# Minibinder mutations against a Helicobacter adenylyltransferase

The target was a probable nicotinate-nucleotide adenylyltransferase from Helicobacter.

Target sequence: MDIALYGGSFDPPHIAHLEVIYQALETLKVDRLFVLVAYQNPFKKSPCFAPDQRLLWMQELLKDLAKVKVHDFEIKQKRPVPSIESVRYFYQKFTPNKLYFVIGADNVAGLALWEGYTELKELVEFVVVERKGYVLNPPADFKYTPMSLEHITCPISSSKIRELLHKHQIPQHLPHMLQNRVLQTFKETHAY

Starting binder: MSSSEEDEGLTFHERVKKRIDALGADYYDDLLDAMGGQINEEKVTNEELDEYMEAFNELYYKKR

The two are predicted to dock like this:
């Protein structure tokens, strides 16, 4: 079987995250796509939204996609999890013929510094999500498949959404299903 | 070499913050998102960090 892994904090989720998943399903022809929700970024004091909350939001957004599973492996570790550990777990559990590893273009500059990068590049086929007007500067021997987001015409980031939430402004690009839930959860967890 | 001594005792996070502040850059949160908990801070030399940050800085400001 062929699988894809797409990891991220999803803090909060946004419409570009959904488009990555839709485009990967269209382009990669995998049997299953796993969405890996990160527990915590080790360089930040805390996420904006709790790990279980981000997991539930992604599950709700993707529940009707039969090939997609939102996976709690990284959350269950209750620590930051390097991608090499997640990849080893999915190899052990599913013994895939092919494992696509989907990353954003902003991950590429630091990729050679990732824990286990030498092993990781032997285990996975990297798929890099392109950003419009953006030229990658990859490591010299880095091999990847590019993927364009067909329906995203402007920059979208969780950091911009978080910035607007902290300014008490209504952010754009939240999935319609989640908009009121994200706003209410933010109010409840950051008003105290 | 002298840059290595100047960073003695600093965590990886502190080494990153020092460089962001020295550049006067405003991309700290975006950079931390890009790192995503994947980088092995114990194995990253100051020279590698400088190269990474130079590449990220060029990438970030090409959009402006």
């Amino acid at each position: 079987m062929d699988i894809a892994l797409y990891g991220g904090s999803f803090d909060p989720p946004h419409i570009a995250h959904l488009e990555v998943i839709y485009q990967a399903l269209e382009t990669l022809k995998v049997d299953r796509l796993f969405v890996l929700v990160a527990y915590q970024n080790p360089f930040k004091k805390s996420p904006c939204f709790a790990p279980d909350q981000r997991l539930l939001w992604m599950q709700e957004l993707l529940k009707d996609l039969a090939k997609v599973k939102v996976h709690d492996f990284e959350i269950k570790q209750k620590r930051p999890v390097p991608s090499i550990e997640s990849v080893r777990y999915f190899y052990q559990k599913f013994t895939p013929n092919k494992l696509y590893f989907v990353i954003g273009a902003d991950n590429v500059a630091g990729l050679a510094l990732w824990e286990g990068y030498t092993e990781l590049k032997e285990l996975v086929e990297f798929v890099v999500v392109e950003r419009k007007g953006y030229v990658l500067n990859p490591p010299a021997d880095f091999k990847y498949t590019p993927m364009s987001l067909e329906h995203i015409t402007c920059p979208i980031s969780s950091s911009k959404i978080r910035e607007l939430l902290h300014k008490h402004q209504i952010p754009q690009h939240l999935p319609h299903m989640l908009q009121n839930r994200v706003l209410q959860t933010f109010k409840e967890t950051h008003a105290y | 070499m002298s840059s290595s001594e100047e960073d003695e005792g600093l965590t990886f996070h502190e080494r990153v913050k020092k460089r962001i502040d020295a550049l006067g850059a405003d991309y700290y949160d975006d950079l931390l998102d890009a790192m995503g908990g994947q980088i092995n801070e114990e194995k990253v030399t100051n020279e590698e960090l400088d190269e990474y940050m130079e590449a990220f800085n060029e990438l970030y400001y090409k959009k402006r």

All structures and binding effects were computed, and none has been tested experimentally.

## 1. Binder position 38

According to the structural model, Gln38 to Met decreased binding relative to the starting design, which remained the incumbent. This loop glutamine had hydrogen-bonded to the side chain and backbone of target Ser83 and packed against Trp114. Methionine lacks the polar amide, which may explain why the candidate could not be placed reliably.

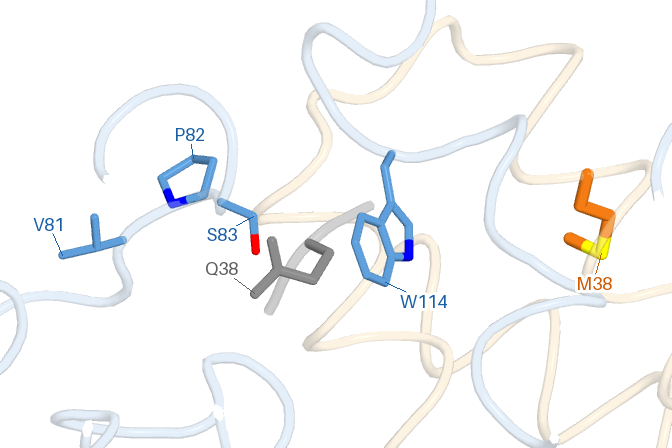
Gln38 to Met, overlaid on the incumbent's pose near target Ser83 and Trp114, with the old side chain gray, the new one orange and target residues blue. Here and below, any dashes link polar atoms that lie close in one sampled model; a bond that most other predictions lack is treated as absent in the text.

## 2. Binder positions 13, 37, 39 and 40

With His13 to Ser, Gly37 to Tyr, Ile39 to Tyr and Asn40 to Leu, predicted affinity fell. In the incumbent, His13 contacted target Phe43, Gly37 grazed Pro42 and Pro82, and Ile39 and Asn40 engaged Leu113. Two tyrosines may have crowded the loop, but the pose was uncertain and no mutation could be singled out.

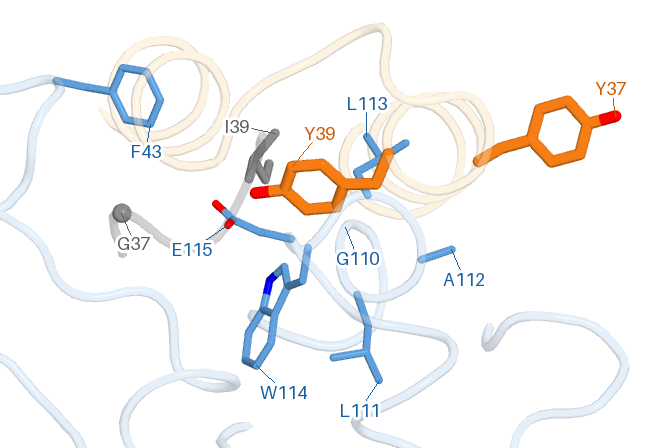
Gly37 to Tyr and Ile39 to Tyr, overlaid on the incumbent's pose near target Phe43, Leu113 and Trp114.

## 3. Binder position 34

When Ala34 to Tyr was introduced, modeled binding went down. This alanine in helix 2 had rested against target Asp106, with its backbone hydrogen-bonded to Asn107. No dependable arrangement emerged for the candidate, suggesting too little room for a large ring.

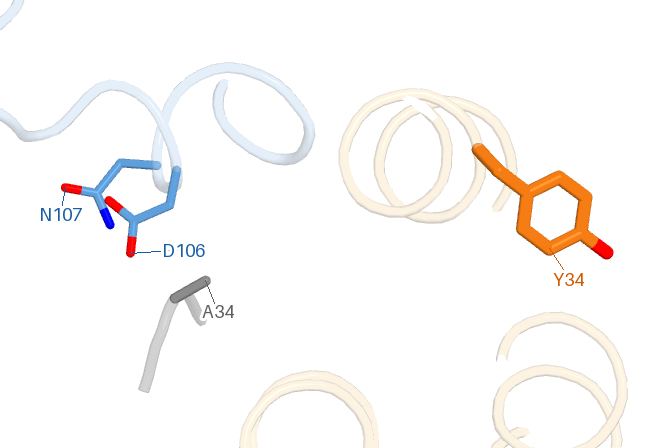
Ala34 to Tyr, overlaid on the incumbent's pose beside target Asp106 and Asn107.

## 4. Binder position 13

In the His13 to Val candidate, the predicted interaction was greatly strengthened, making it the incumbent. Valine, in helix 1, still packed against target Phe43 but gave up histidine's hydrogen bond to that residue's backbone. A compact nonpolar group may suit the phenyl ring better. Elsewhere, target Ser159 switched its hydrogen bond from binder Asp30 to Asp29, Asp30 bonded to target Ser157, and binder Asn40 lost its backbone bond to target Leu113.

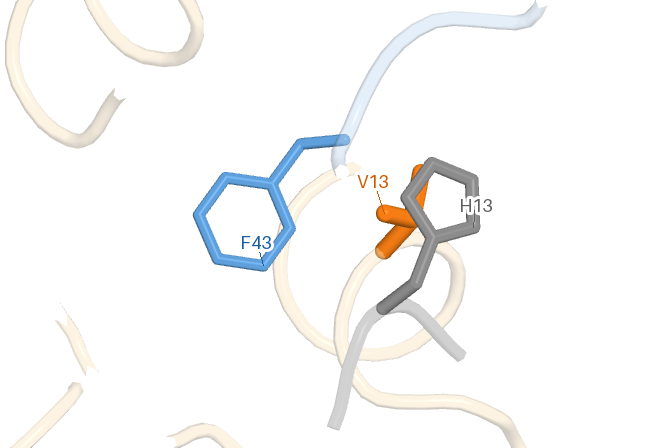
His13 to Val beside target Phe43.

## 5. Binder position 59

Carrying Leu59 to Phe, the binder formed a stronger modeled interaction than the incumbent and replaced it. Both side chains packed from helix 3 against target Ala105, Asp106 and Tyr134, so the larger ring probably filled the same site more fully. Binder Arg64 gained a backbone hydrogen bond to target Gly133, while binder Asp29 lost one to target Lys44.

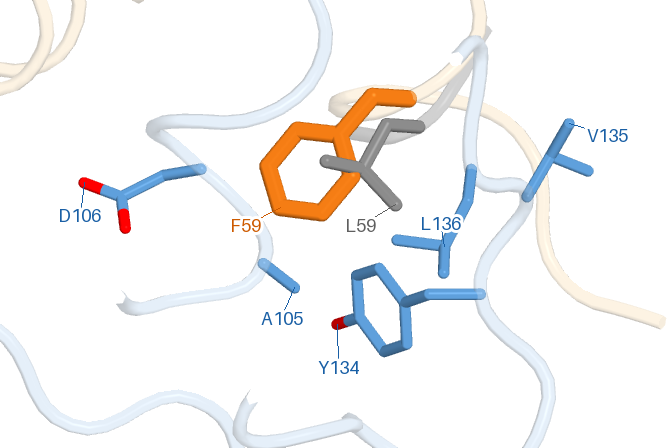
Leu59 to Phe near target Ala105, Asp106 and Tyr134.

## 6. Binder positions 32, 33, 34 and 64

When Leu32 to Phe, Asp33 to Gln, Ala34 to Met and Arg64 to Leu were applied, computed binding dropped sharply. Neutral glutamine could not reproduce the salt bridges from Asp33 to target Lys44 and Arg162, and the two neighboring mutations added bulk at close contacts. These causes could not be separated, and the binding mode was unresolved.

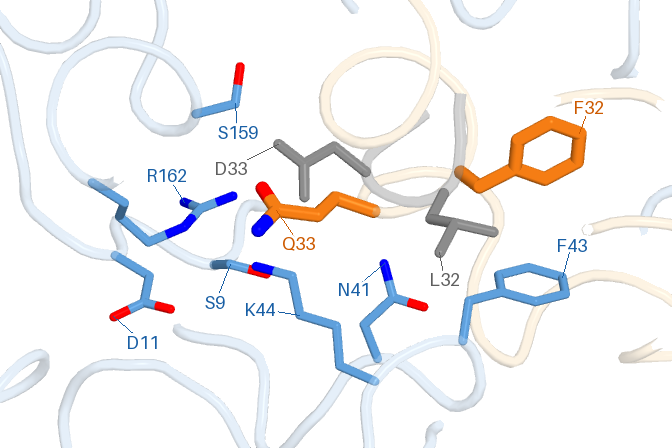
Asp33 to Gln and Leu32 to Phe near target Phe43, Lys44 and Arg162.

## 7. Binder positions 38, 39, 48 and 59

The model indicated that Gln38 to Ser, Ile39 to Val, Glu48 to Lys and Phe59 to Met together decreased binding greatly, leaving no credible pose. Serine may have been too short to reach target Ser83, and methionine removed the ring beside target Tyr134. Both other mutations altered contacts with target Leu113, so responsibility remained unclear.

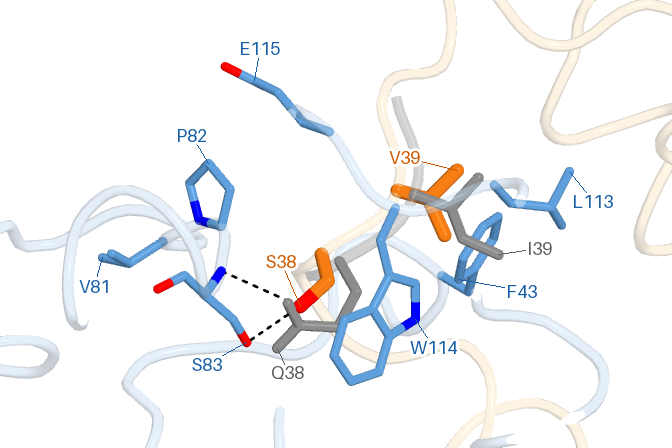
Gln38 to Ser and Ile39 to Val near target Ser83, Leu113 and Trp114.

## 8. Binder position 36

With Gly36 to Ser, predicted affinity fell steeply. Glycine had lightly brushed target Asn41, Pro42 and Phe43, and serine brushed only the first two. Binder Asp29 and Asp30 lost their hydrogen bonds to target Ser159 and Ser157, respectively, with Asp30 returning to Ser159. These shifts hardly explained the large effect; the loop may need a backbone conformation that favors glycine.

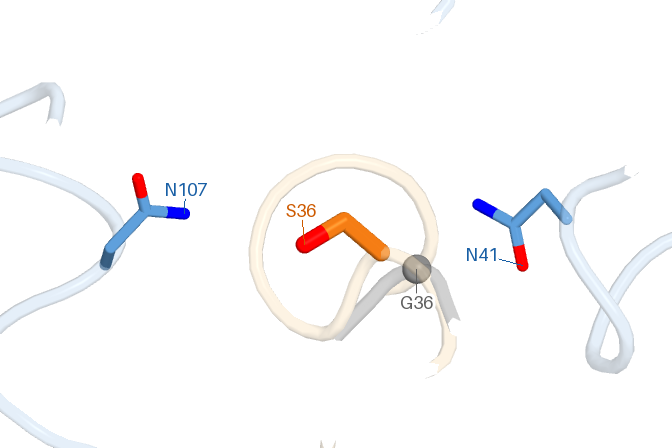
Gly36 to Ser near target Asn41 and Asn107.

## 9. Binder position 39

When Ile39 to Val was introduced alone, modeled binding stayed about level, and the incumbent was kept. Valine maintained the packing against target Leu113 and also touched Phe43, although binder Asp30 and Arg64 each lost a hydrogen bond. Either branched hydrophobic residue apparently sufficed.

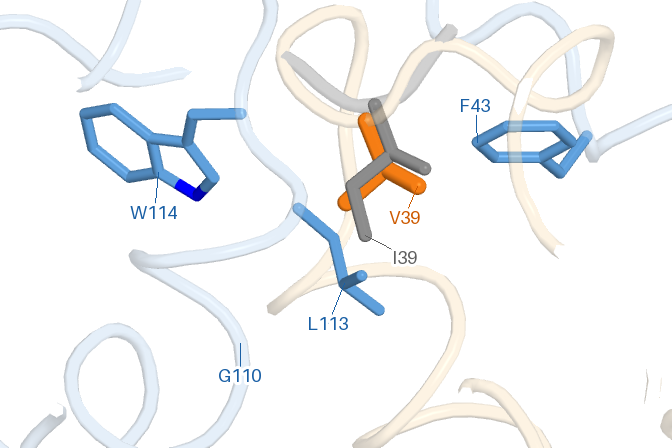
Ile39 to Val near target Phe43 and Leu113.

## 10. Binder positions 3, 46, 55 and 59

In the candidate combining Ser3 to Asp, Asn46 to Ser, Ala55 to Val and Phe59 to Ile, the predicted interaction was greatly weakened and its geometry uncertain. Ser3 and Asn46 had made no persistent target contacts. Suspicion therefore fell on the added bulk against target Asn137 and the lost ring at position 59, though neither was isolated.

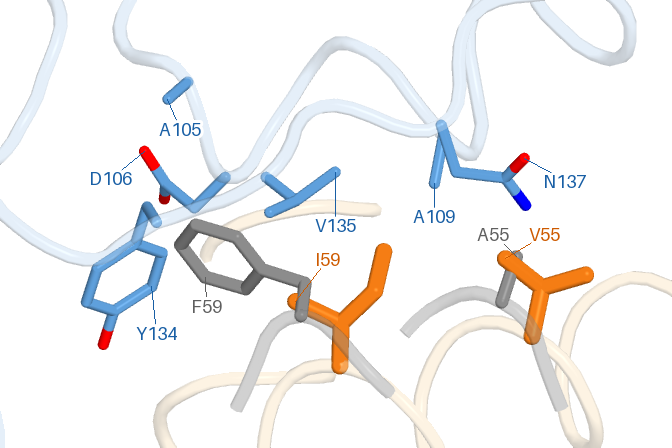
Phe59 to Ile and Ala55 to Val near target Asp106, Tyr134 and Asn137.

## 11. Binder position 17

Carrying Lys17 to Gln, the binder roughly matched the incumbent in predicted binding and did not replace it. Neither side chain engaged the target consistently from this helix 1 position, so the charge appeared dispensable.

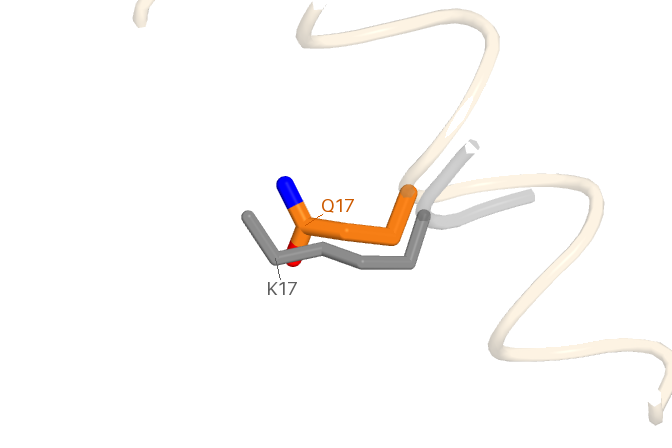
Lys17 to Gln, with no target residue close enough to be drawn.

## 12. Binder position 41

When Glu41 to Arg was applied, computed binding went down. Arginine kept the packing against target Phe43 and added a hydrogen bond to the Pro42 backbone. Binder Asn40 also gained contacts, but Gln38 lost its bond to the target Ser83 backbone, and Asp29 and Asp30 reverted to their starting serine contacts. The charge reversal may have shifted the loop at a net cost.

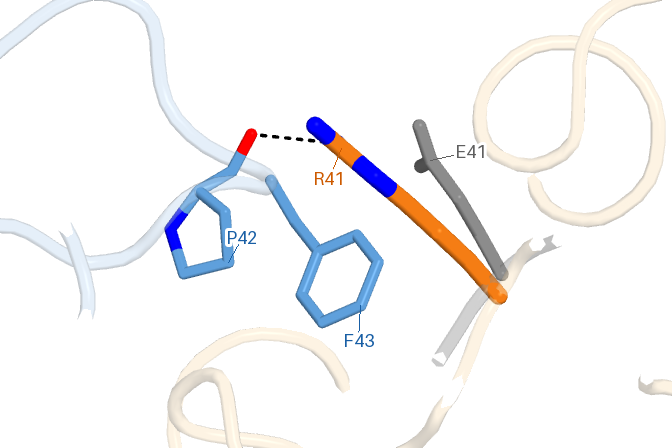
Glu41 to Arg beside target Pro42 and Phe43.

## 13. Binder positions 32, 34, 59 and 64

According to the model, Leu32 to His, Ala34 to Ser, Phe59 to Ile and Arg64 to Phe together decreased binding severely. More polar groups replaced those packing against target Phe43, Lys44 and Asp106, and position 59 again lost its ring. Without a trustworthy pose, their separate contributions remained unknown.

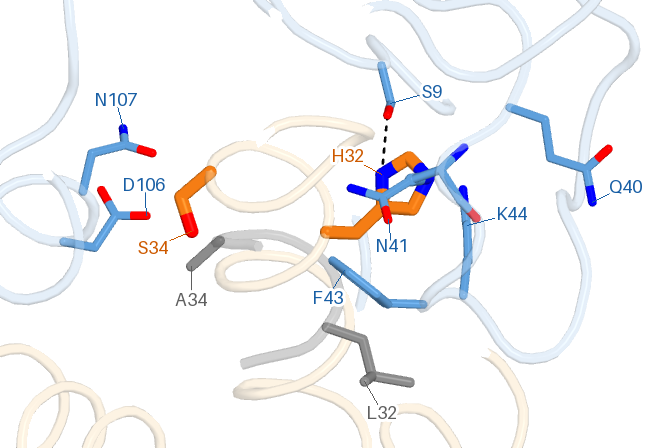
Leu32 to His and Ala34 to Ser near target Phe43, Lys44 and Asp106.

## 14. Binder position 59

With Phe59 to His, predicted affinity fell. Histidine retained the same packing partners and added a hydrogen bond to the target Val135 backbone, but binder Gln38 lost part of its hold on target Ser83, and binder Asp30 released target Ser157. The smaller, more polar ring probably suited this site less well.

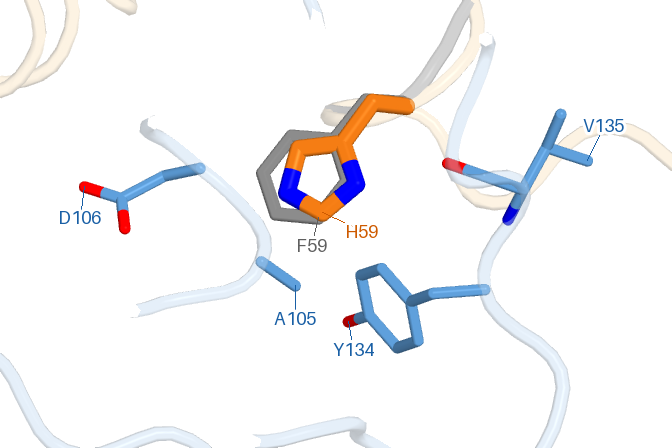
Phe59 to His near target Asp106, Tyr134 and Val135.

## 15. Binder positions 30, 38, 59 and 63

When Asp30 to Glu, Gln38 to Asn, Phe59 to Tyr and Lys63 to Leu were introduced, modeled binding went up, establishing a new incumbent. Asparagine preserved the amide and both hydrogen bonds to target Ser83, while Glu30 packed against target Ser159 instead of bonding to Ser157. Tyr59 stayed against target Ala105 and Asp106 but left Tyr134, and Leu63 covered both Tyr134 and Leu136. This broader nonpolar contact may have helped, but the gain could be credited only to the combination.

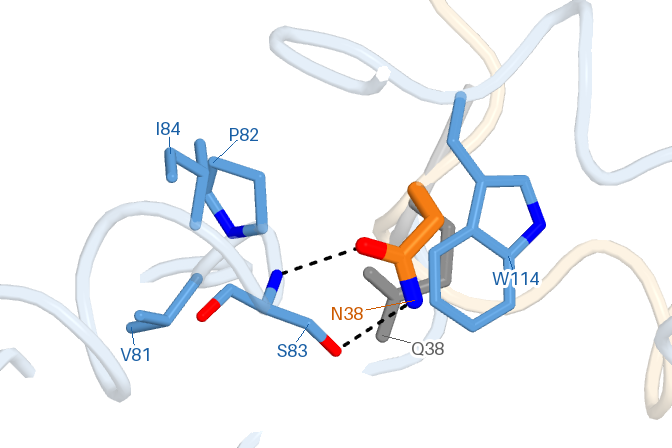
Gln38 to Asn near target Ser83 and Trp114.

## 16. Binder position 3

In the Ser3 to Thr candidate, the predicted interaction was essentially preserved, and the incumbent stood. Neither residue made lasting target contact, so the extra methyl group near the N-terminus presumably had little to affect.

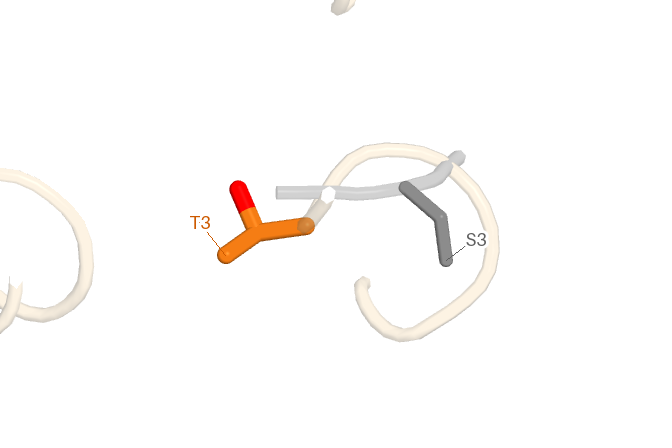
Ser3 to Thr, with no target residue near enough to be shown.

## 17. Binder position 12

Carrying Phe12 to Met, the binder formed a much weaker modeled interaction than the incumbent. Methionine still touched target Phe43, but binder Ala34 lost its contacts with target Asp106 and Asn107, and binder Asp29 lost its hydrogen bond to target Ser159. The rigid ring may have both paired with Phe43 and helped position helix 2.

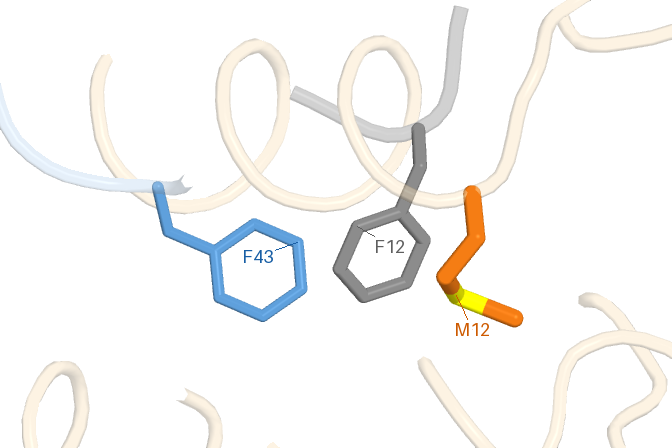
Phe12 to Met beside target Phe43.

## 18. Binder position 58

When Glu58 to Asn was applied, computed binding stayed roughly flat, and the mutation was not retained. The shorter side chain no longer reached target Leu136, suggesting that this contact contributed little.

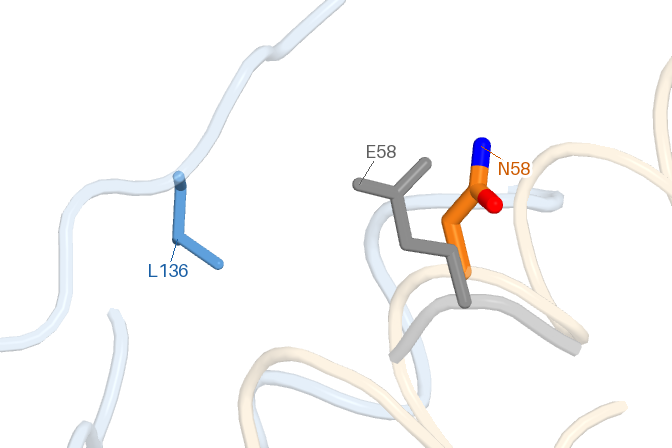
Glu58 to Asn near target Leu136.

## Final design and target preferences

Candidate 15 was best overall, with a confidently modeled interface and far better predicted binding than the starting design. It carried His13 to Val, Asp30 to Glu, Gln38 to Asn, Leu59 to Tyr and Lys63 to Leu.

Final binder: MSSSEEDEGLTFVERVKKRIDALGADYYDELLDAMGGNINEEKVTNEELDEYMEAFNEYYYKLR

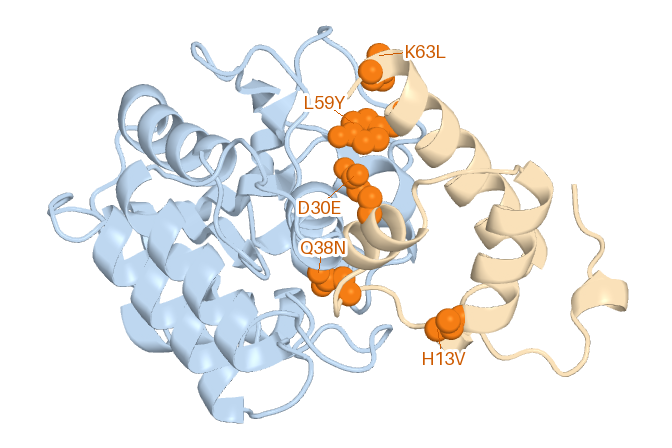
The final complex, with the target pale blue, the binder pale orange and side chains that differ from the start as orange spheres.

The predictions favored nonpolar packing around target Phe43, with an aromatic ring at binder position 12 and valine at 13. Target Leu113 accepted either isoleucine or valine at binder position 39. Near target Ala105 and Asp106, they favored phenylalanine at 59, or tyrosine in a combination that also placed Leu63 against target Tyr134 and Leu136.

The favored polar contacts were an amide at binder position 38 for target Ser83, and Asp29 and Asp33 for target Lys44 and Arg162, although neither aspartate was mutated alone. Positions 3, 17 and 58 tolerated the mutations tried. The predictions argued against bulk at Ala34, serine in place of Gly36, and methionine at 12 or 38. They also disfavored Arg41 and His59, even though each added a hydrogen bond to the target.